The target was the fatty acid metabolism regulator protein from Actinomycetes.

Target sequence: MRSESGSIGRSGTFTEAARRAQIMDAAIATVNDVGYHRASLAQIAARAGIAKSIISYHFEGKEQLLLYVIDEVFTGVEEATRAAVAAAVAAADDPAARLAAFARGYLTFVRDHREEMIAAVEIAVSHRDGDGVPLYLAESDEENALLEGMVADGIAAGQFRQVDLTVARTTVIHALDGALTRSQIDAGVDLDAYGDQLIPMLLAALGYRPDG

Starting minibinder sequence: GYTRLDRRDFFLEIFALVKRMSELVNNGEDPEEVLRLNKEFDEVAKMYKETGKVTRVFSWLLKYKNRVMEKFRAQ

A model of the two together, with the target as the first chain:
Amino acid sequence: MRSESGSIGRSGTFTEAARRAQIMDAAIATVNDVGYHRASLAQIAARAGIAKSIISYHFEGKEQLLLYVIDEVFTGVEEATRAAVAAAVAAADDPAARLAAFARGYLTFVRDHREEMIAAVEIAVSHRDGDGVPLYLAESDEENALLEGMVADGIAAGQFRQVDLTVARTTVIHALDGALTRSQIDAGVDLDAYGDQLIPMLLAALGYRPDG
Amino acid sequence: GYTRLDRRDFFLEIFALVKRMSELVNNGEDPEEVLRLNKEFDEVAKMYKETGKVTRVFSWLLKYKNRVMEKFRAQ
């Protein structure tokens, strides 16, 4: 939707991005309020303080909008964990430190983006494609490879015991997802302190053995 | 190269393409359009991948598109 201010060329793409972000924030809040199945474009529009037609201009229905929300949230998680790992690599090349940084980055994202993560999980659990296939079971080979690679590197370095990489990855991710569940049960949970307990437990479960 | 804003447009486009393909295939309609849309899907998906790592949502979309094309080829 173009502004009547006359600054069309310079701000057009930025204005569309800001509008989509506004709609996404309202969608997240609506899903968290009423759940995936009861959320409607009309409710999202009302929460955003905009006409429903403005949502229809940007999104081809509720499904596209809510899958857009999930893609944005999971992109954010990937960026946060990758950045945390990259910082650990820059400080020291240590596979156990990389895995700890991954876990810390994940928990920091959950802490800072709690409402987005809650909505993304609700959408993923609730959504089915045209063949009835649930989104909740979807995996990314690229996301899996990052975590499995860090475990494999730790095994090769003698830091971790021999383990099945799929089982190790599944254990780490589900333990981290448990922090989100804990935060829903106890809104006052300190996820930084939670991570201080969890991360050494995860490393120990992999057989992590500090030098000496 | 492509930005995070471009990634958002690409995601919306690949979703719309697979939904349109699915409609045509389920109705047994317009096989030339299905092939055109599939090619366009592959091009936009490539652009999406250049913006960052593949999410599980994108992987789900890719698998969904592959199942649509399997149905198409079985017709």

All structures were computed, so every binding effect below is a prediction rather than a measurement.

Trial 1 made Arg67Pro in binder helix 3, where the arginine had formed salt bridges with target Asp129 and Asp131 and rested against Val133. For this variant, binding was expected to be far weaker than that of the starting design, which remained the incumbent. Pro67 only grazed target Asp131. The mutation removed a positive charge facing an acidic loop, and proline probably also disturbed the helix.

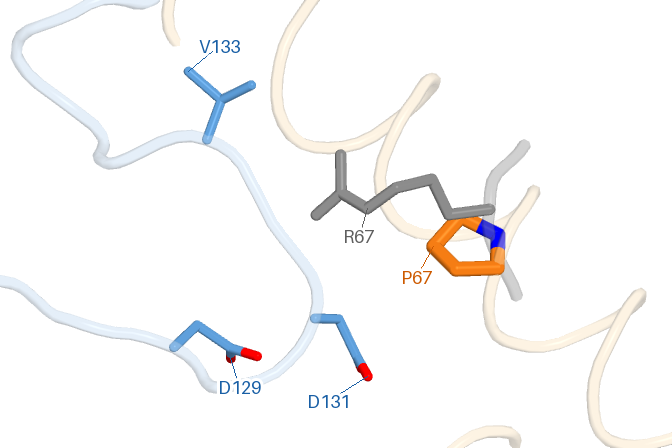
Arg67Pro beside target Asp129, Asp131 and Val133, with the old side chain gray, the new one orange and target residues blue. In every panel, a dashed line is a polar contact in that particular model; a bond that most other predictions lack is treated as absent in the text.

Trial 2 combined Asp9Tyr in helix 1 with Val54Tyr in the loop before helix 3. Asp9 had paired with target Arg20, while Val54 had touched target Glu142 and hydrogen-bonded through its backbone to Ser140 and Glu142. All told, the variant was predicted to bind more weakly and was dropped. Tyr9 found no lasting partner, and Tyr54 lost the backbone bond to target Glu142. Either loss could have been responsible.

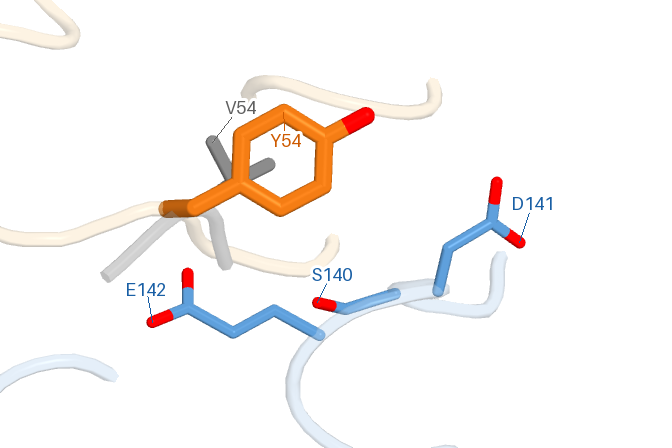
Val54Tyr with target Ser140, Asp141 and Glu142.

Trial 3 made Arg4Leu and Leu12Ser in helix 1. Arg4 had formed salt bridges with target Glu72 and Glu79, and Leu12 had nestled among target Arg20, Phe59, Gln64 and Tyr68. The modelled interface was plausibly less stable, so the incumbent stayed. Leu4 made no consistent contact, and Ser12 scarcely reached target Arg20 and Gln64. Charge pairing and nonpolar packing disappeared together, so their costs could not be separated.

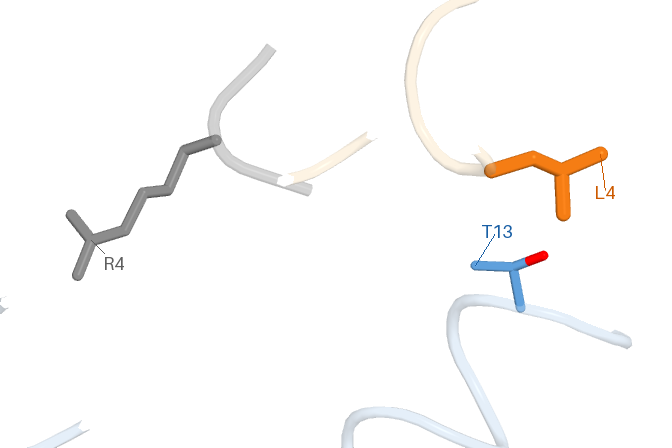
Arg4Leu with target Thr13, the old binder overlaid on the new pose.

Trial 4 tested Arg56Lys in helix 3. The arginine had lain against target Phe74, Ala138 and Glu139 and paired with Glu143. The variant was expected to bind about as tightly as the incumbent and was not kept. Lys56 still touched target Ala138 and Glu139 but lost Phe74 and the salt bridge, suggesting that those contacts added little here.

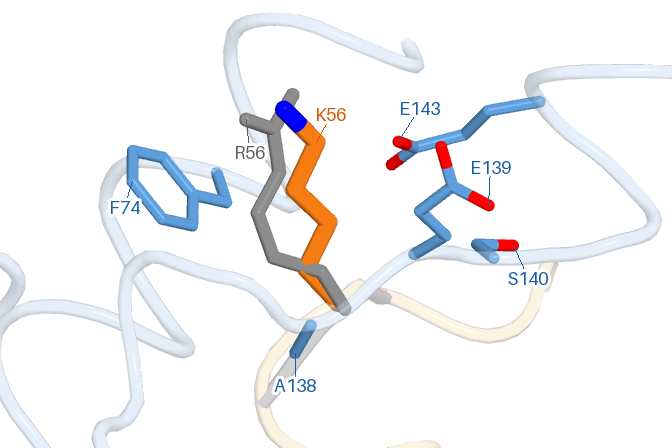
Arg56Lys among target Phe74, Ala138, Glu139 and Glu143.

Trial 5 made Arg8Gln in helix 1, where the arginine had leaned on target Tyr68 and formed a salt bridge with Glu72. Predicted binding was stronger than the incumbent's, and the mutation was carried forward. Gln8 kept the packing and hydrogen-bonded to target Arg20, Tyr68 and Glu72. An amide both donates and accepts hydrogen bonds, which probably suited this patch of mixed charge better than a cation did.

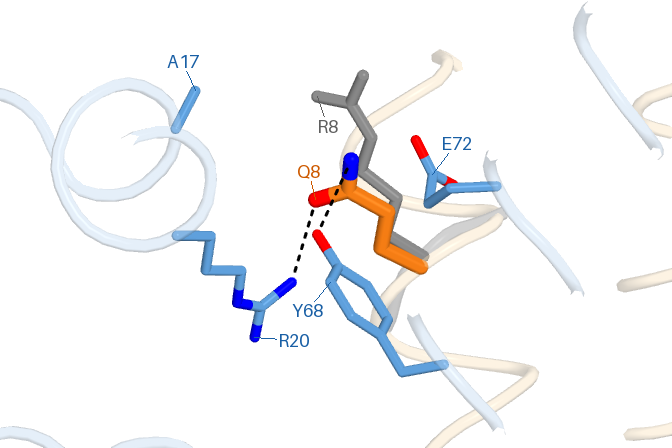
Arg8Gln with target Ala17, Arg20, Tyr68 and Glu72.

Trial 6 put Arg56Tyr on the new incumbent, whose Arg56 touched target Ala138 and Glu139 and paired with Glu143. Overall, computed binding was about the same, and arginine stayed. Tyr56 gave up the salt bridge but reached target Ile70, Phe74 and Leu135, while binder Ser59 lost a hydrogen bond. The added nonpolar contact may simply have balanced small polar losses at a tolerant position.

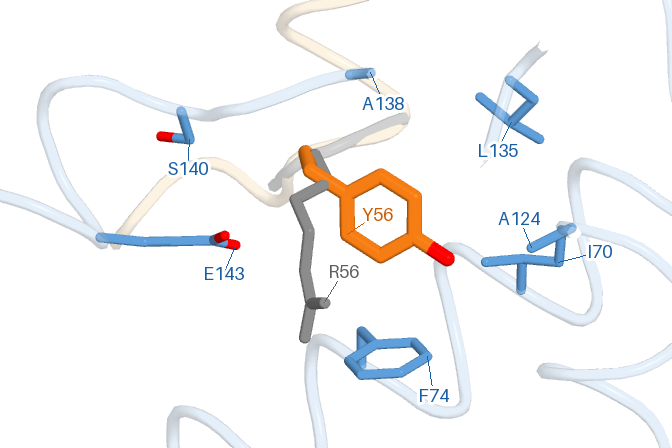
Arg56Tyr near target Ile70, Phe74, Leu135, Ala138 and Glu143.

Trial 7 paired Phe11Tyr with Ala16Arg in helix 1. Phe11 had sat against target Leu67, Tyr68 and Asp71, whereas Ala16 had only brushed target Glu60 and Gln64. The predicted interface was less stable, and neither mutation was kept. Tyr11 hydrogen-bonded to the target backbone at Gln64 and Tyr68 but lost Asp71, and Arg16 met target Glu60. Binder Thr55 also lost its packing. A hydroxyl may have fitted poorly at position 11, although Arg16 could have contributed.

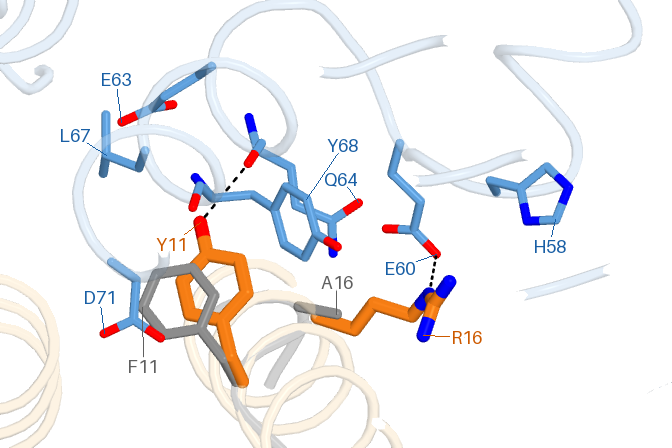
Phe11Tyr and Ala16Arg with target Glu60, Gln64, Leu67, Tyr68 and Asp71.

Trial 8 made Asp9Pro and Leu12Ala, replacing the helix 1 partner of target Arg20 and the leucine lodged against target Phe59, Gln64 and Tyr68. The variant was expected to bind far more weakly than the incumbent and was set aside. Pro9 had no persistent contact, Ala12 only skimmed target Gln64, and binder Gln8 let go of target Glu72. Proline likely strained the helix while alanine left the leucine's space unfilled.

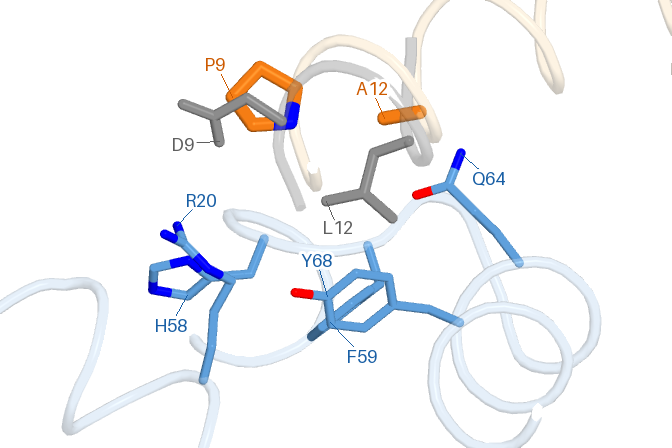
Leu12Ala and Asp9Pro with target Arg20, Phe59, Gln64 and Tyr68.

Trial 9 tested Asp9Glu alone, lengthening the side chain that paired with target Arg20. Expected binding was on par with that of the incumbent, which was retained. Glu9 preserved the salt bridge but approached the like charge of target Glu16. The extra reach apparently offered no net benefit.

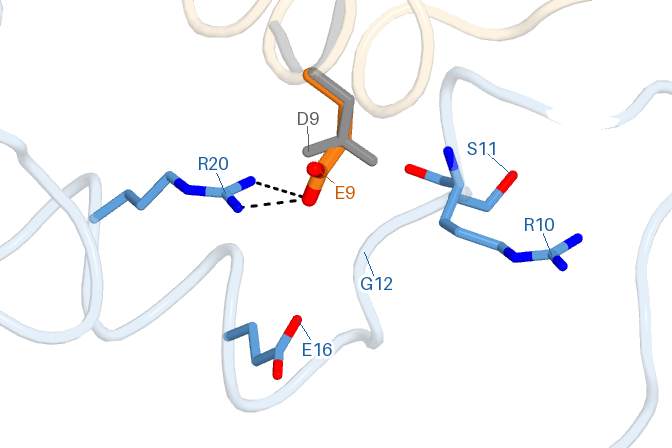
Asp9Glu near target Glu16 and Arg20.

Trial 10 combined Arg7Asn and Gln8Tyr in helix 1. Arg7 had hydrogen-bonded to target Thr75, and Gln8 to target Arg20, Tyr68 and Glu72. Taken together, the mutations weakened predicted binding and were dropped. Asn7 bonded to target Asp71 and Glu72 instead, while Tyr8 lay against target Arg20, Phe59 and Tyr68 and bonded to the His58 backbone. Binder Asp9 and Arg4 each lost a salt bridge. The new contacts probably did not repay the disrupted polar network, though neither mutation was tested alone.

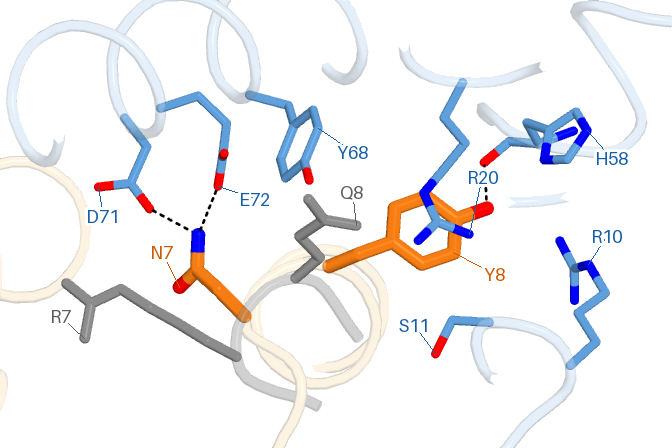
Gln8Tyr and Arg7Asn with target Arg20, His58, Tyr68, Asp71 and Glu72.

Trial 11 made Tyr48Leu in helix 2, where the tyrosine had touched and hydrogen-bonded to target Asp71. The modelled interface was plausibly as stable as before, and Tyr48 stayed. Leu48 had no regular contact with the target, but binder Arg7 gained salt bridges to target Asp71 and Glu72, which may have compensated.

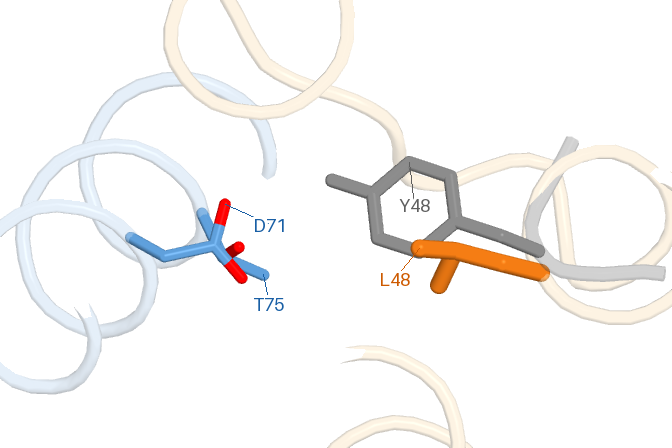
Tyr48Leu with target Asp71 and Thr75.

Trial 12 paired Asp9Asn with Phe15Val in helix 1. Asp9 had formed its salt bridge with target Arg20, and Phe15 had covered target Glu63, Gln64 and Leu67. The variant was expected to bind more tightly and became the incumbent. Asn9 held target Arg20 through a hydrogen bond, and Val15 retained target Gln64 and Leu67. Binder Lys19 lost its salt bridge to target Glu63, but binder Trp60 gained contact with target Arg128 and Pro134 and a bond to the Val133 backbone. The smaller valine may have let the binder settle toward that loop, but the credit belonged to the pair.

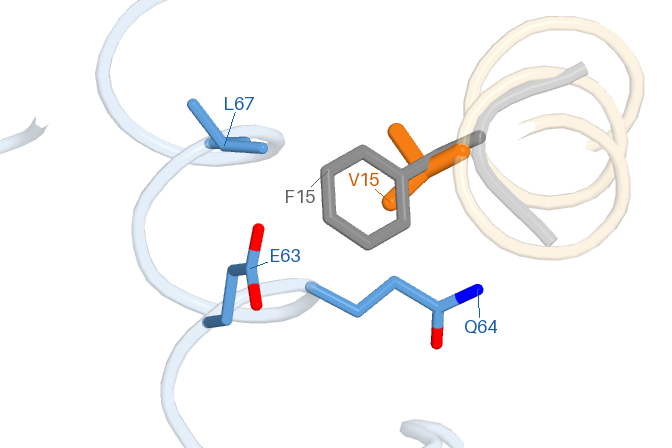
Phe15Val beside target Glu63, Gln64 and Leu67.

Trial 13 made Glu40Arg at a helix 2 position with no sustained target contact. On balance, the variant was predicted to bind no differently and was not adopted. Arg40 did not engage the target either, so the charge reversal was probably too remote to matter.

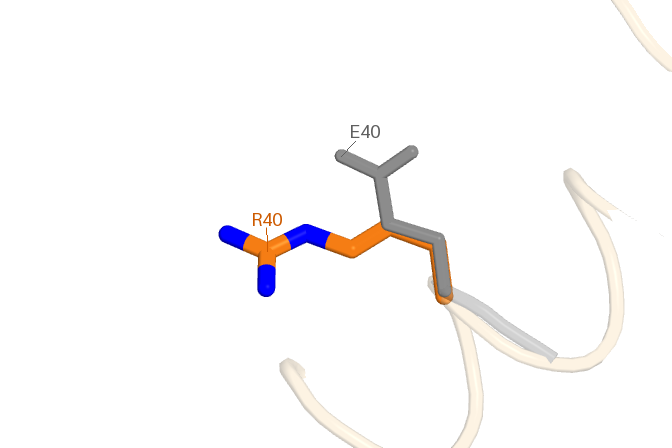
Glu40Arg, with no target residue near enough to draw.

Trial 14 combined Leu12Glu with Lys53Arg. Leu12 had packed against target Phe59, Gln64 and Tyr68, while Lys53, in the binder loop, had touched target Glu78 and the similarly charged Arg82. The computed interface was far less stable, and the incumbent stood. Glu12 kept the leucine's neighbours and added a salt bridge to target Arg20, and Arg53 reproduced the lysine's contacts. The contacts alone did not explain the drop. One possibility was the cost of stripping water from a carboxylate between aromatic rings.

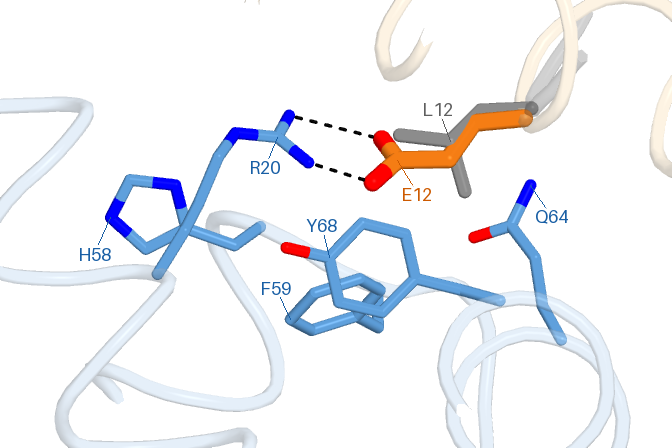
Leu12Glu among target Arg20, Phe59, Gln64 and Tyr68.

Trial 15 tested Ser59Tyr in helix 3, where the serine had made only glancing contact with target Glu139 and Ser140. The variant was expected to bind about as tightly as the incumbent, so serine remained. Tyr59 spread across target Ser140, Asp141 and Glu142 and hydrogen-bonded to Glu142. Binder Val54 lost its backbone bonds to that same stretch, so gains and losses plausibly cancelled.

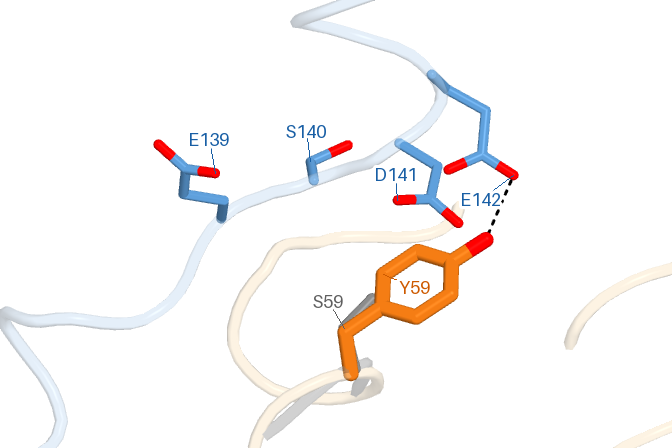
Ser59Tyr alongside target Glu139, Ser140, Asp141 and Glu142.

Trial 16 made Leu12Gln and Lys53Gln, replacing the leucine beside target Phe59 and Tyr68 and the lysine beside target Glu78 and Arg82. For this variant, predicted binding was weaker than the incumbent's, and it was dropped. Gln12 kept the packing and added hydrogen bonds to target Arg20 and the His58 backbone. Gln53 removed the like-charge pairing and reached target Glu142. These contacts looked favourable, so the loss may have come from burying a polar group at position 12, though Gln53 could not be excluded.

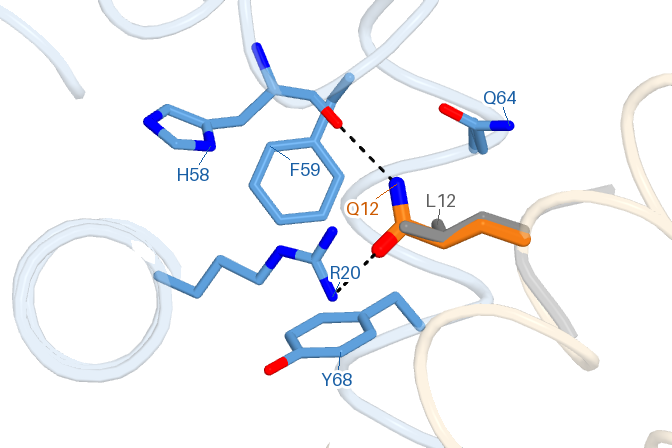
Leu12Gln with target Arg20, His58, Phe59, Gln64 and Tyr68.

Trial 17 tested Leu12Ser alone, at the helix 1 site facing target Phe59, Gln64 and Tyr68. All told, the variant was predicted to bind more weakly, and leucine stayed. Ser12 kept target Gln64 and hydrogen-bonded to Arg20 but lost both aromatic rings, while binder Asn9 lost its own bond to target Arg20. This single mutation supported the inference that position 12 needed nonpolar bulk.

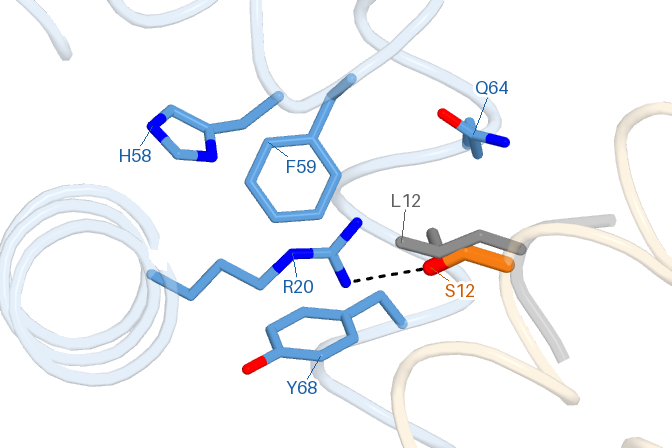
Leu12Ser near target Arg20, Phe59, Gln64 and Tyr68.

The best design overall came from trial 12 and carried Arg8Gln, Asp9Asn and Phe15Val. It was predicted to bind far more strongly than the start, and its interface was modelled with confidence.

Final sequence: GYTRLDRQNFFLEIVALVKRMSELVNNGEDPEEVLRLNKEFDEVAKMYKETGKVTRVFSWLLKYKNRVMEKFRAQ

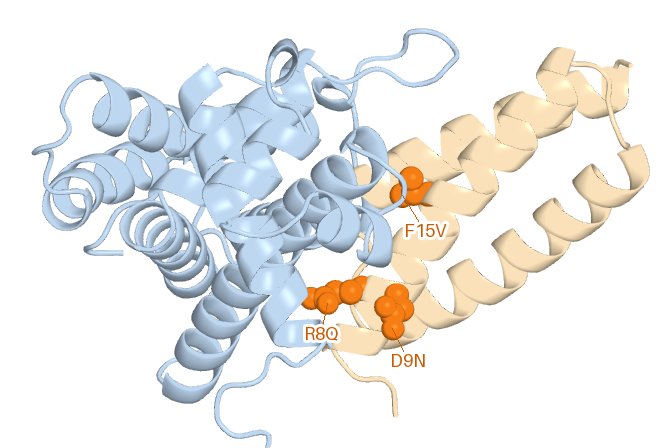
The final complex, with the target pale blue, the binder pale orange and side chains that differ from the start as orange spheres.

The predictions favoured a binder that laid nonpolar side chains from helix 1 against target Phe59, Leu67 and Tyr68. Binder Leu12 was the clearest case, since every variant that replaced it with a small, polar or charged residue fared worse. Around it, the preferred binder had phenylalanine at 11, a hydrogen-bonding glutamine at 8, and asparagine at 9 together with valine at 15. Binder Arg4 paired with target Glu72 and Glu79, and binder Arg7 bonded to target Thr75.

Elsewhere, the favoured model used the backbone of binder Val54 to hold target Ser140 and Glu142, and binder Arg67 to meet target Asp129 and Asp131 with a positive charge. Binder Thr55, Val57 and Trp60 supplied further packing but were never varied. Binder positions 40, 48, 56 and 59 tolerated the substitutions tried without improving. The predictions argued against prolines in the contacting helices and against trading the leucine's nonpolar packing for extra hydrogen bonds or a salt bridge.